# A Greasy Helix with an Acid in It: Designing a Binder for a DUF4142 Protein

Picture a helix whose exposed face is mostly greasy, with one aspartate set into it. Any binder that lands here has to cover the grease and still come to terms with the acid. The helix belongs to our target, a DUF4142 domain-containing protein from Dactylosporangium.

Target sequence: MPTDMPVPTDTATPAPTDSPSDTPAPTDTAASGPLSAQDSAFVLAAGYGGNFEVAAGSLAKARGYSAGVRDFGAKMISDHNRAGTKLSILAKSLGTSTPDLPDSAQQNIINAWSRLEGLLFDCAYVPAEYLDHLGAVALFENEAAHGDNPDLVRFARETLPTLQEHKRMITSALSALDCNG

The binder is a small designed protein of 66 residues.

Starting binder sequence: KKLKVEVYEMPKKEFFEKFGIKSEEDLKERRYFPLKLEDGEPEVLVEPSPGSLGFSDKVLFMIIRR

Predicted structure:
């Protein structure tokens, strides 16, 4: 194990996640195309993330051990389908598109989870969903603060309350989870 | 027992070096792996969505202790 682990950000939202400087400097002119590198990356990441949440949510609805996980799965299907439809329509109007499926690594995760039953499903699903929603909130916060296309900025801002609700729900599921069964 | 979780963020290059990850493709295949610690063998979980933090050069990950 590495002995010099950084200080934990904590078990809650990683705030404040201001303006990370790890993206390449924007080198394209804002007037030369319909989407900046920032906005293009957002569309792709949000698209894949939403596709993953719908697929994973279908498993959770069907296989969740706890009622909370089953309810969360149903919520993931509903809310991420709705957000994905809005994003897809918006992306098309902007001359691009969203992905149709989770990416290959995400599909591998779905396949692995499809073989889990009972509490074992919850114990894989819940921590991963907690982490994934922390990342999703950060992704959407970054677009809302730093996006260049005003329609994508508004989409990100308007979707954030839904993602925060998801994060609250999964935080509760994580707190209730007992995996030493 | 409840899971104990701690969330971290680290530059990808540093993460790859510290955890023996060879490439982004290797990372995508190794979502969960044991990490030997003096007080046990916790697990490292990397976010399922490859772009939840966008296409940044950082990794968001969780240390899970059972």

That aspartate is the target's D132. Near it lie the target's L131, L134, G135 and A138, with F52 and Q106 on neighbouring helices. In the starting design, the binder's L45 and L60 pack on L131, its S49 hydrogen-bonds to Q106 and D132, and its E47 brings a second negative charge close to D132. At the other end, the binder's K2 reaches the backbone of the target's S175.

Every structure and every ranking here is the output of a model, not the result of an experiment, so treat them as predictions. Each variant is compared with the parent, the best design so far. Try guessing each outcome before reading on.

## Variant 1: R31F and E47D

Two loop replacements come together. The binder's R31 packs on the target's I109. Its E47 packs on L131, with its charge close to that of D132.

In silico, the variant performs about level with the parent, so the starting design remains the parent. F31 finds no steady partner on the target, while D47 keeps both the L131 contact and the awkward proximity to D132. Shortening an acid by one carbon leaves its charge in place, which probably explains why little changes there.

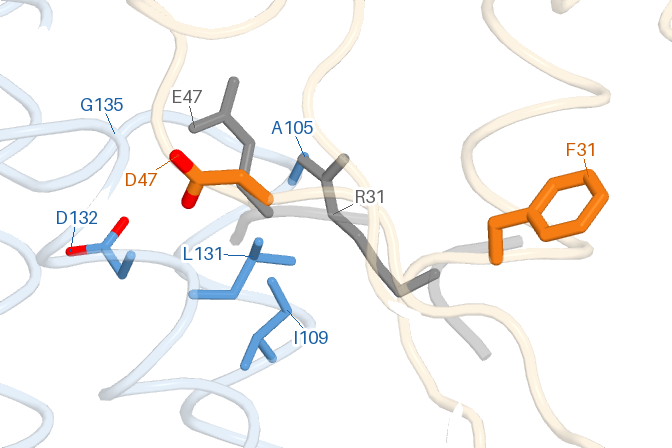
Close-up of R31F and E47D, old side chains gray and new ones orange, with the target's A105, I109, L131, D132 and G135 in blue. Throughout, dashed lines are the polar contacts of just the one model drawn; some don't hold up in repeat predictions, and the text doesn't count them.

## Variant 2: R31F and P50F

R31F returns, now beside P50F. The binder's P50 sits in the loop after S49 and only grazes the target's D103 and Q106.

This variant outperforms the parent in silico, and the new parent carries F31 and F50. F31 again has no steady contact, but F50 packs on A46, G49, E53, A136 and L139 as the whole pose shifts. A large aromatic ring likely covers more nonpolar surface than proline can, though the pair doesn't prove that F50 alone is responsible.

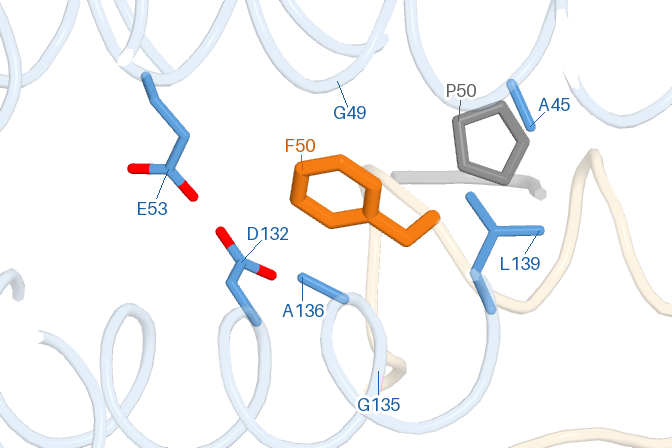
Close-up of P50F, with the old binder laid onto the new pose and the target's A45, G49, E53, D132, G135, A136 and L139 shown.

## Variant 3: E47D and G54A

E47D is back, this time with G54A. In the parent, the binder's E47 packs on the target's L131 and D132, still with like charges close together. G54, on the binder's third helix, lies lightly against A41 and A45.

The modelled interaction gets stronger, so D47 and A54 join the parent. D47 touches just what E47 touched, whereas A54 now packs on the target's L139. The added methyl group may help by giving that leucine something to rest on, but the two replacements aren't separated. Nearby, the hydrogen bond from the binder's S49 moves from D132 to Q106.

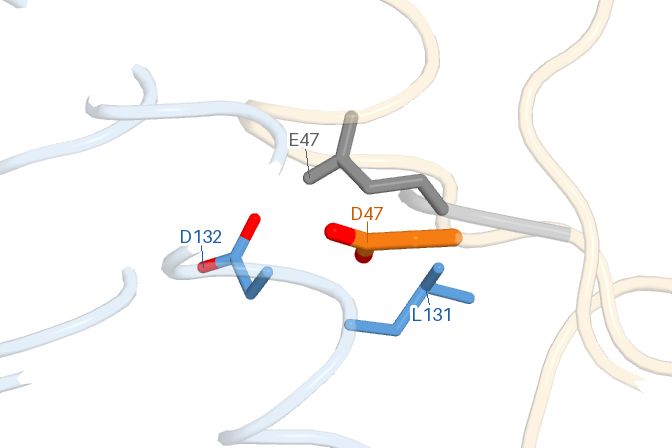
Close-up of E47D beside the target's L131 and D132.

## Variant 4: F50R

Here is a single replacement. The binder's F50 packs on the target's G49, E53, H80, D132, G135, A136 and L139, and its backbone hydrogen-bonds to D132. Arginine is long and positively charged, and there are acids within this region.

The variant underperforms the parent in silico by a wide margin, and F50 stays. R50 does form a salt bridge with the target's D103, but the pose shifts and the broad packing disappears. One charged pair probably can't repay the loss of so much nonpolar contact.

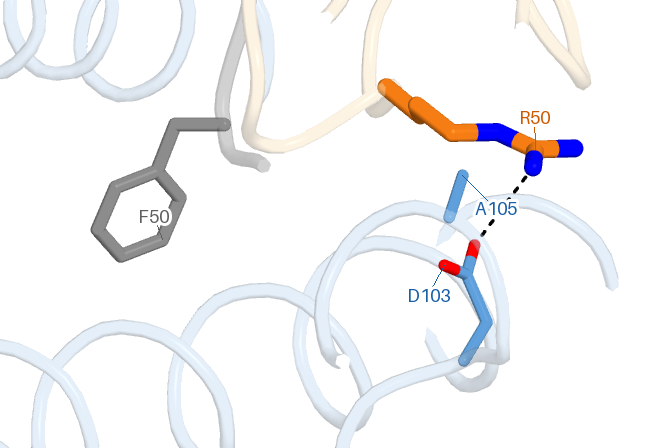
Close-up of F50R, with the old binder laid onto the new pose and the target's D103 and A105 shown.

## Variant 5: V5F

The binder's V5 lies on its first strand and packs on the target's L174. The replacement keeps the position greasy but makes the side chain much larger.

The modelled interaction gets weaker, and V5 is retained. F5 still packs on L174, and elsewhere the binder's P34 and I63 even pick up contacts with W113 and M5. The contact pattern doesn't explain the drop; the extra bulk may simply fit poorly.

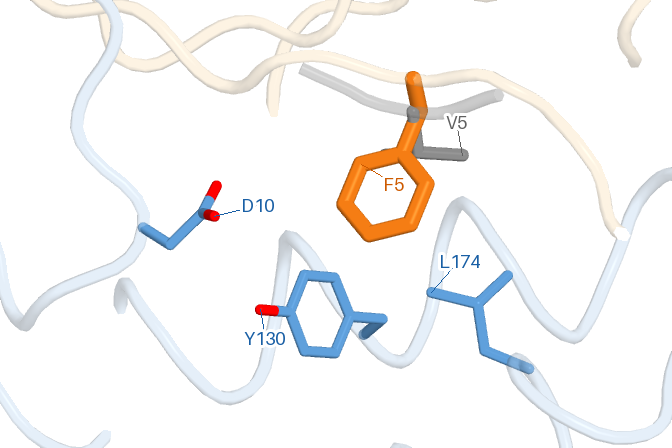
Close-up of V5F near the target's D10, Y130 and L174.

## Variant 6: G40D and P42Y

Both replacements sit in a binder loop away from the main contacts. Neither G40 nor P42 has a steady partner on the target.

In silico, this one underperforms the parent, which goes forward unchanged. D40 and Y42 don't gain steady partners either, yet the pose shifts: the binder's V5 loses L174 and its S49 no longer packs on Q106. The contacts show what is lost, but not which replacement causes it.

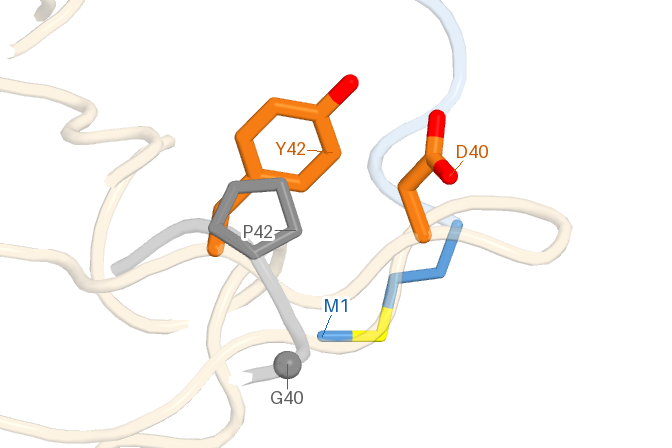
Close-up of G40D and P42Y, with the target's M1 shown.

## Variant 7: F50M and I64Y

Position 50 is tested again, now with flexible, nonpolar methionine. F50 has the broad packing described for F50R. The second replacement is on the binder's last strand, where I64 packs on the target's P127.

The predicted interaction is far weaker, and the parent keeps F50 and I64. M50 merely brushes D103, Y64 has no steady contact, and the binder's S49 loses its packing on F52 and its hydrogen bond to Q106. Methionine is greasy but lacks phenylalanine's ring, which may matter here; the paired replacement keeps that uncertain.

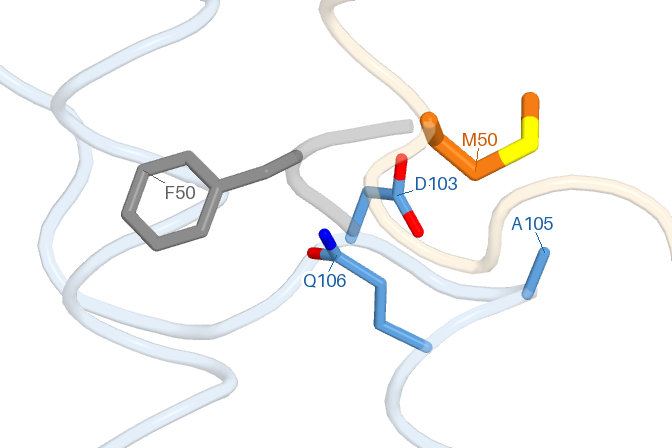
Close-up of F50M, with the old binder laid onto the new pose and the target's D103, A105 and Q106 shown.

## Variant 8: Y8F and S49R

The binder's Y8, on the first strand, packs on the target's M5. Its S49, in the loop, packs on F52 and Q106 and hydrogen-bonds to Q106. One replacement removes a hydroxyl; the other puts a long positive side chain near D132.

The variant ranks far below the parent in silico, so Y8 and S49 remain. F8 packs on P6, V7 and P8, but R49 has only marginal contact with A45, G49, Q106 and D132. Arginine is probably too large for a place that suits serine, although the two replacements were made together.

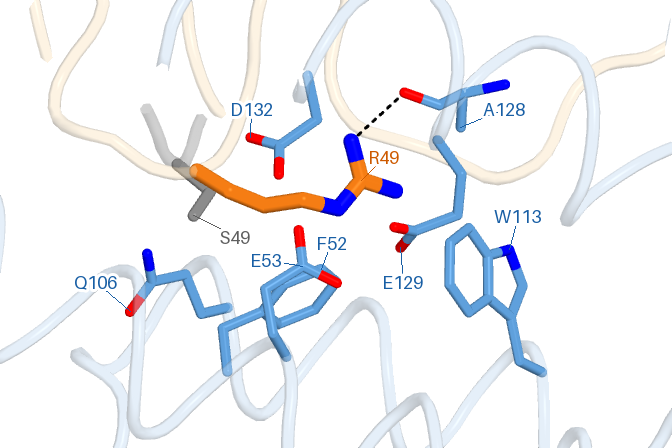
Close-up of S49R, with the target's F52, E53, Q106, W113, A128, E129 and D132 shown.

## Variant 9: P48S and S49F

Two neighbouring loop residues change. In the parent, the binder's P48 packs on the target's I109, while S49 packs on F52 and Q106 and hydrogen-bonds to Q106.

The modelled interaction weakens, and P48 and S49 are kept. On paper the new contacts look respectable: S48 hydrogen-bonds to D132, and its backbone does so to both Q106 and D132, while F49 packs on G49, D132 and A136. Local contacts don't account for the result, though the binder's K1 and F50 each lose a contact elsewhere.

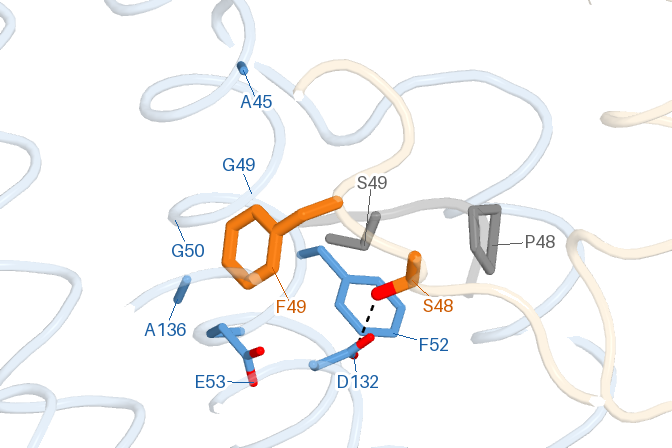
Close-up of P48S and S49F, with the target's A45, G49, G50, F52, E53, D132 and A136 shown.

## Variant 10: K2L and L3I

We move to the binder's first residues. K2 packs on the target's S175 and its side chain hydrogen-bonds to that residue's backbone. L3 packs on C179.

In silico, the variant falls far short of the parent, which retains K2 and L3. I3 still packs on C179, but L2 packs on A176 and the hydrogen bond is gone. A leucine side chain can't form one, and that is a likely part of the cost, even if the pair leaves some doubt.

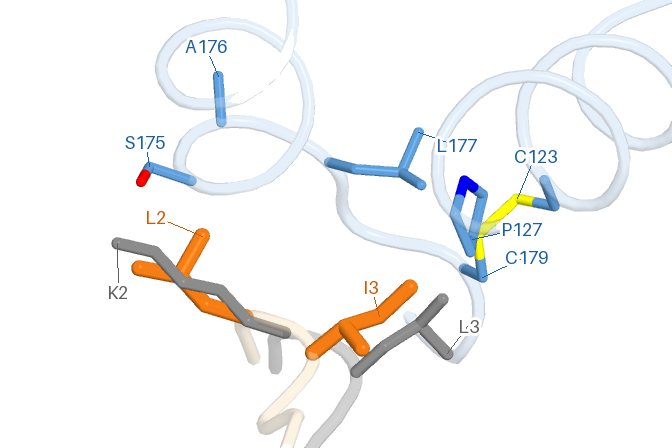
Close-up of K2L and L3I, with the target's C123, P127, S175, A176, L177 and C179 shown.

## Variant 11: V7L and F33L

Both replacements exchange one nonpolar side chain for another. The binder's V7, on the first strand, packs on the target's Y130, L131 and L134. Its F33, on the second strand, packs on I109.

The predicted interaction becomes much weaker, so V7 and F33 stay. L7 holds on to L134 and adds D10, with a backbone hydrogen bond to T9, but it loses Y130 and L131. L33 has no steady partner, perhaps because it lacks phenylalanine's reach. Which loss weighs more can't be told.

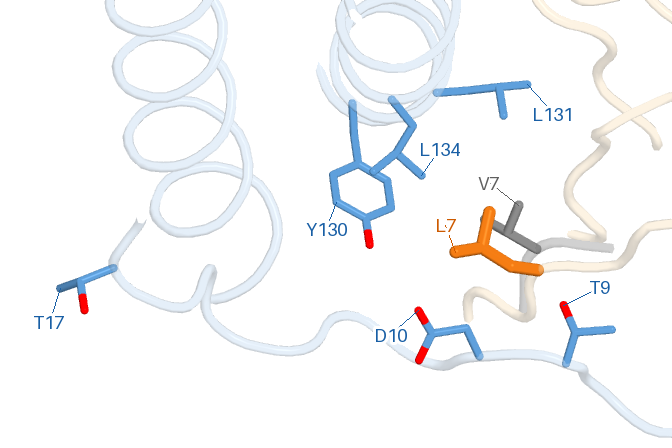
Close-up of V7L, with the target's T9, D10, T17, Y130, L131 and L134 shown.

## Variant 12: L60V

This is a single, subtle replacement on the binder's fourth strand. L60 packs on the target's L131 and L134, right beside D132. Valine is just as greasy and one carbon shorter.

It underperforms badly in silico, and L60 is retained. V60 only skims L131, its hold on L134 is gone, and the pose shifts. The smaller side chain probably leaves too little to fill the space between those two leucines and the binder.

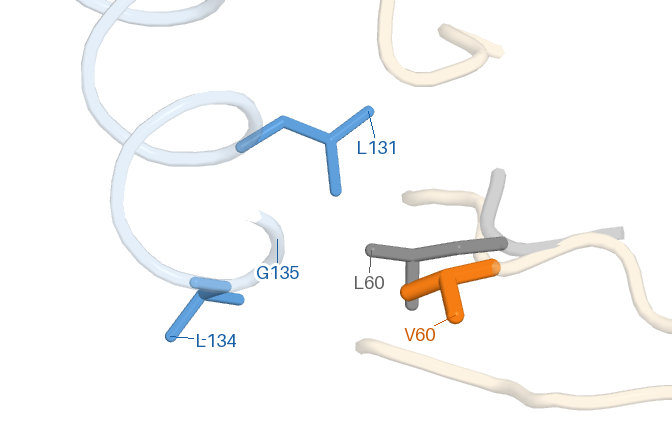
Close-up of L60V, with the target's L131, L134 and G135 shown.

## Variant 13: V46I and S52Y

The binder's V46, in a loop, and S52, at its third helix, both lack steady target contacts. One replacement adds a carbon, the other a large aromatic ring with a hydroxyl.

The variant outperforms the parent in silico, and I46 and Y52 are carried forward. Y52 packs on the target's G135 and A138, while I46 makes only a faint contact with L131. The pose also shifts. The ring may be gaining from the small residues beneath it, but the pair gives neither replacement sole credit.

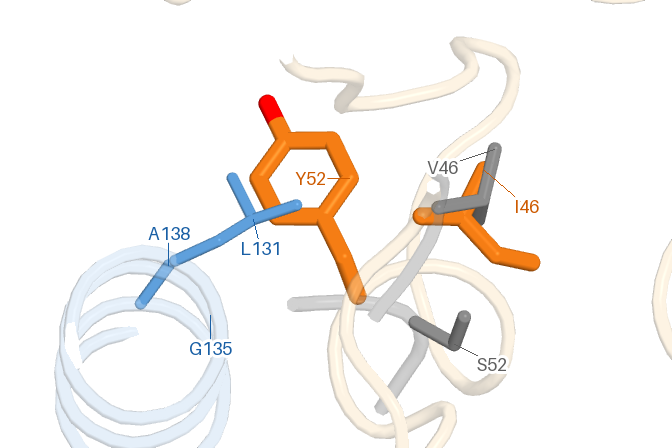
Close-up of V46I and S52Y, with the old binder laid onto the new pose and the target's L131, G135 and A138 shown.

## Variant 14: F33Q and F55M

Two binder phenylalanines change at once. F33 packs on the target's N108, I109 and A112; F55, on the third helix, packs on A138, L139 and N142.

The modelled interaction gets far weaker, leaving both phenylalanines in the parent. Q33 has no steady partner, and M55 packs on A41 instead as the pose shifts. Replacing a greasy ring with polar glutamine probably hurts at 33, but the share due to M55 remains open.

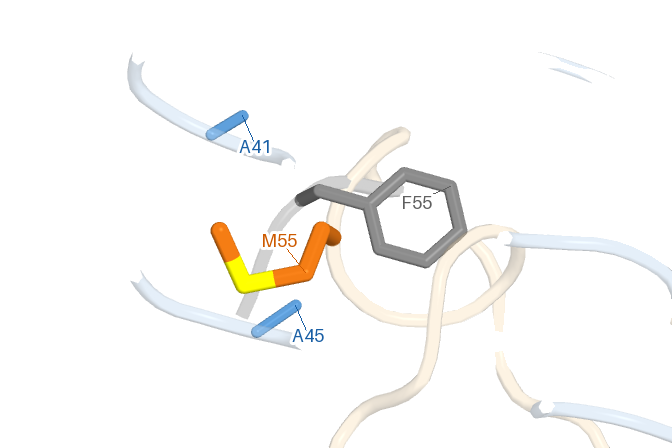
Close-up of F55M, with the old binder laid onto the new pose and the target's A41 and A45 shown.

## Variant 15: L45Q and L60I

Both binder leucines rest on the same target residue. L45 packs on L131, and L60 packs on L131 and L134. One becomes polar; the other keeps its size but changes its branching.

In silico, the variant is far worse than the parent, so both leucines stay. The model doesn't settle on a trustworthy binding arrangement, which means there are no new contacts to interpret. Placing a polar amide against leucine is a plausible problem, but L60I may contribute too.

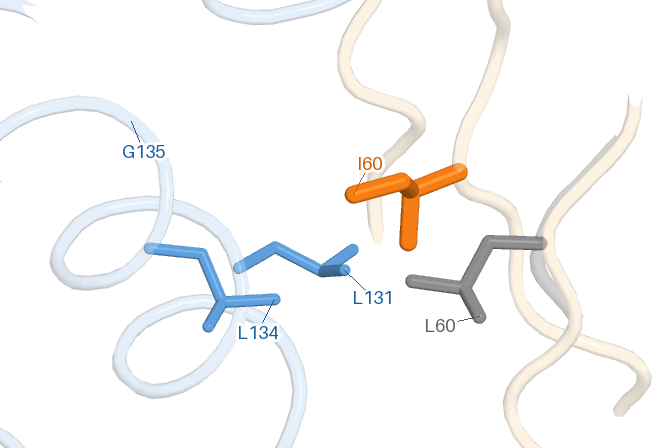
Close-up of L60I, with the target's L131, L134 and G135 shown.

## Variant 16: Y32I

The binder's Y32, on the second strand, packs on the target's A105, N108 and I109. Isoleucine would be smaller and lose both the ring and the hydroxyl.

The modelled interaction gets stronger, and I32 enters the parent. I32 itself has no steady target contact. As the pose shifts, however, the neighbouring F31 packs on I109 and the binder's L3 packs on P127. Perhaps the smaller side chain makes room for F31, but the contacts explain the gain only in part.

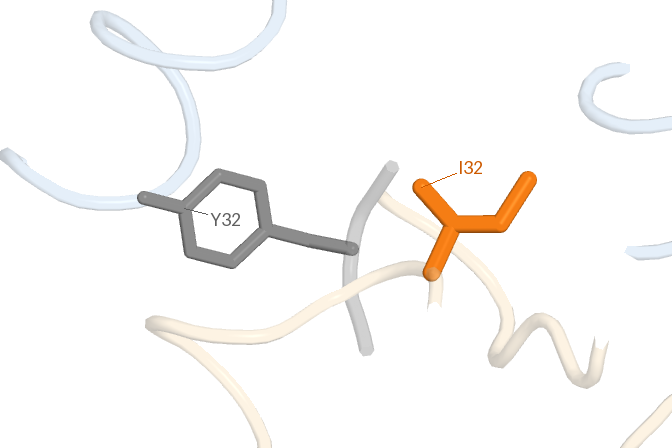
Close-up of Y32I, with the old binder laid onto the new pose and no target residue near enough to be drawn.

## Variant 17: F55N

Position 55 is now changed alone. The binder's F55 packs on the target's A138, L139 and N142. Asparagine is smaller and polar, able to hydrogen-bond but not to offer a ring.

The variant underperforms the parent by a large margin in silico, and F55 remains. N55 packs on L139 and N142, and its side chain hydrogen-bonds to the backbone of A138. That bond probably doesn't make up for the lost aromatic surface. The binder's F31 also lets go of I109.

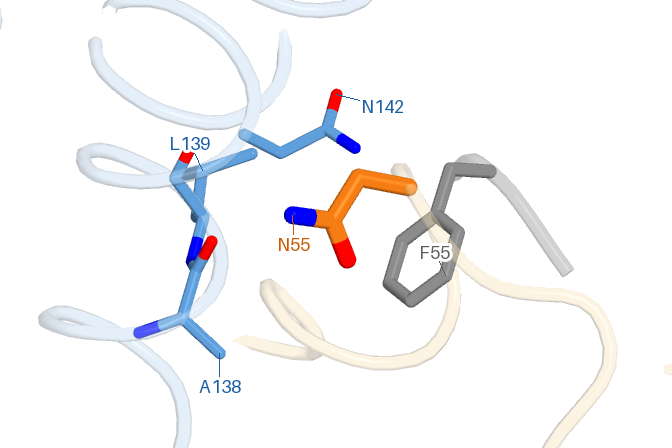
Close-up of F55N, with the target's A138, L139 and N142 shown.

## Variant 18: V5I and A54V

Two small nonpolar residues each grow slightly. The binder's V5 lightly touches the target's L174, and its A54 lies loosely against A41, A45 and L139.

The predicted interaction is far weaker, so V5 and A54 stay. Again the model gives no dependable placement, and new contacts can't be read. Extra bulk may be unwelcome at one or both positions, but this variant can't say which.

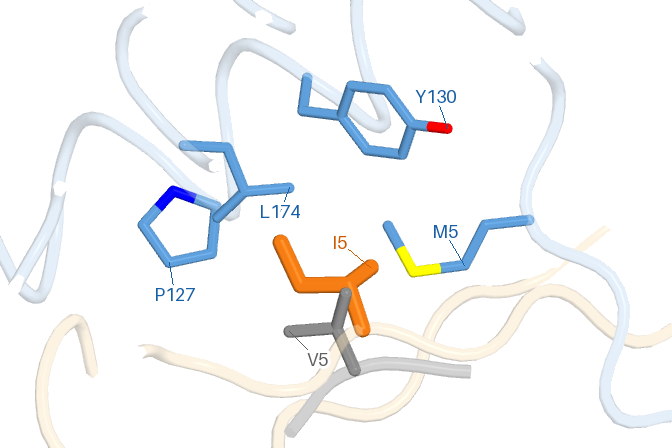
Close-up of V5I, with the variant laid onto the earlier design's pose and the target's M5, P127, Y130 and L174 shown.

## The best design, and what this target wants

The best design is the parent left standing after Y32I. It carries R31F, Y32I, V46I, E47D, P50F, S52Y and G54A, and it far outperforms the starting design in silico, with a confidently predicted interface.

Final binder sequence: KKLKVEVYEMPKKEFFEKFGIKSEEDLKERFIFPLKLEDGEPEVLIDPSFGYLAFSDKVLFMIIRR

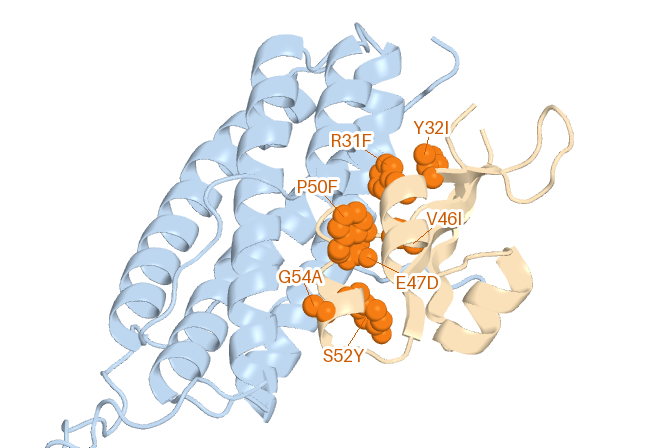
The whole final complex, target in pale blue and binder in pale orange, with the side chains that differ from the start as orange spheres.

The predictions favor a binder that covers the greasy helix around the target's D132 with well-sized nonpolar side chains. Leucine at position 60 is the clearest case, since shortening it to valine is costly by itself. Leucine at 45 packs beside it on L131, and valine at 7 reaches L131 and L134; both look worth keeping, though each was tested only in a pair.

Aromatic rings are favored at 50 and 55. Arginine at 50 and asparagine at 55 each fail alone, despite gaining a salt bridge or a hydrogen bond. F50 ends up against D103, A105 and Q106, so its neighbours depend on the pose. Tyrosine at 52 suits the small G135 and A138, and phenylalanine at 33 seems worth keeping. Position 32 is a useful exception: there, losing a ring helps.

Polar contacts matter where they fit. Lysine at 2 holds the backbone of S175, and serine at 49 bonds with D132, with its backbone also reaching Q106 and D132. Larger side chains at 49 do worse, always in pairs. D47 is tolerated near D132, but its like charge is no evident advantage.

What should be avoided, then, is trading broad nonpolar contact for a single polar one, and adding bulk where the fit is already close, as at position 5. A new contact isn't proof of a better binder, even in the model.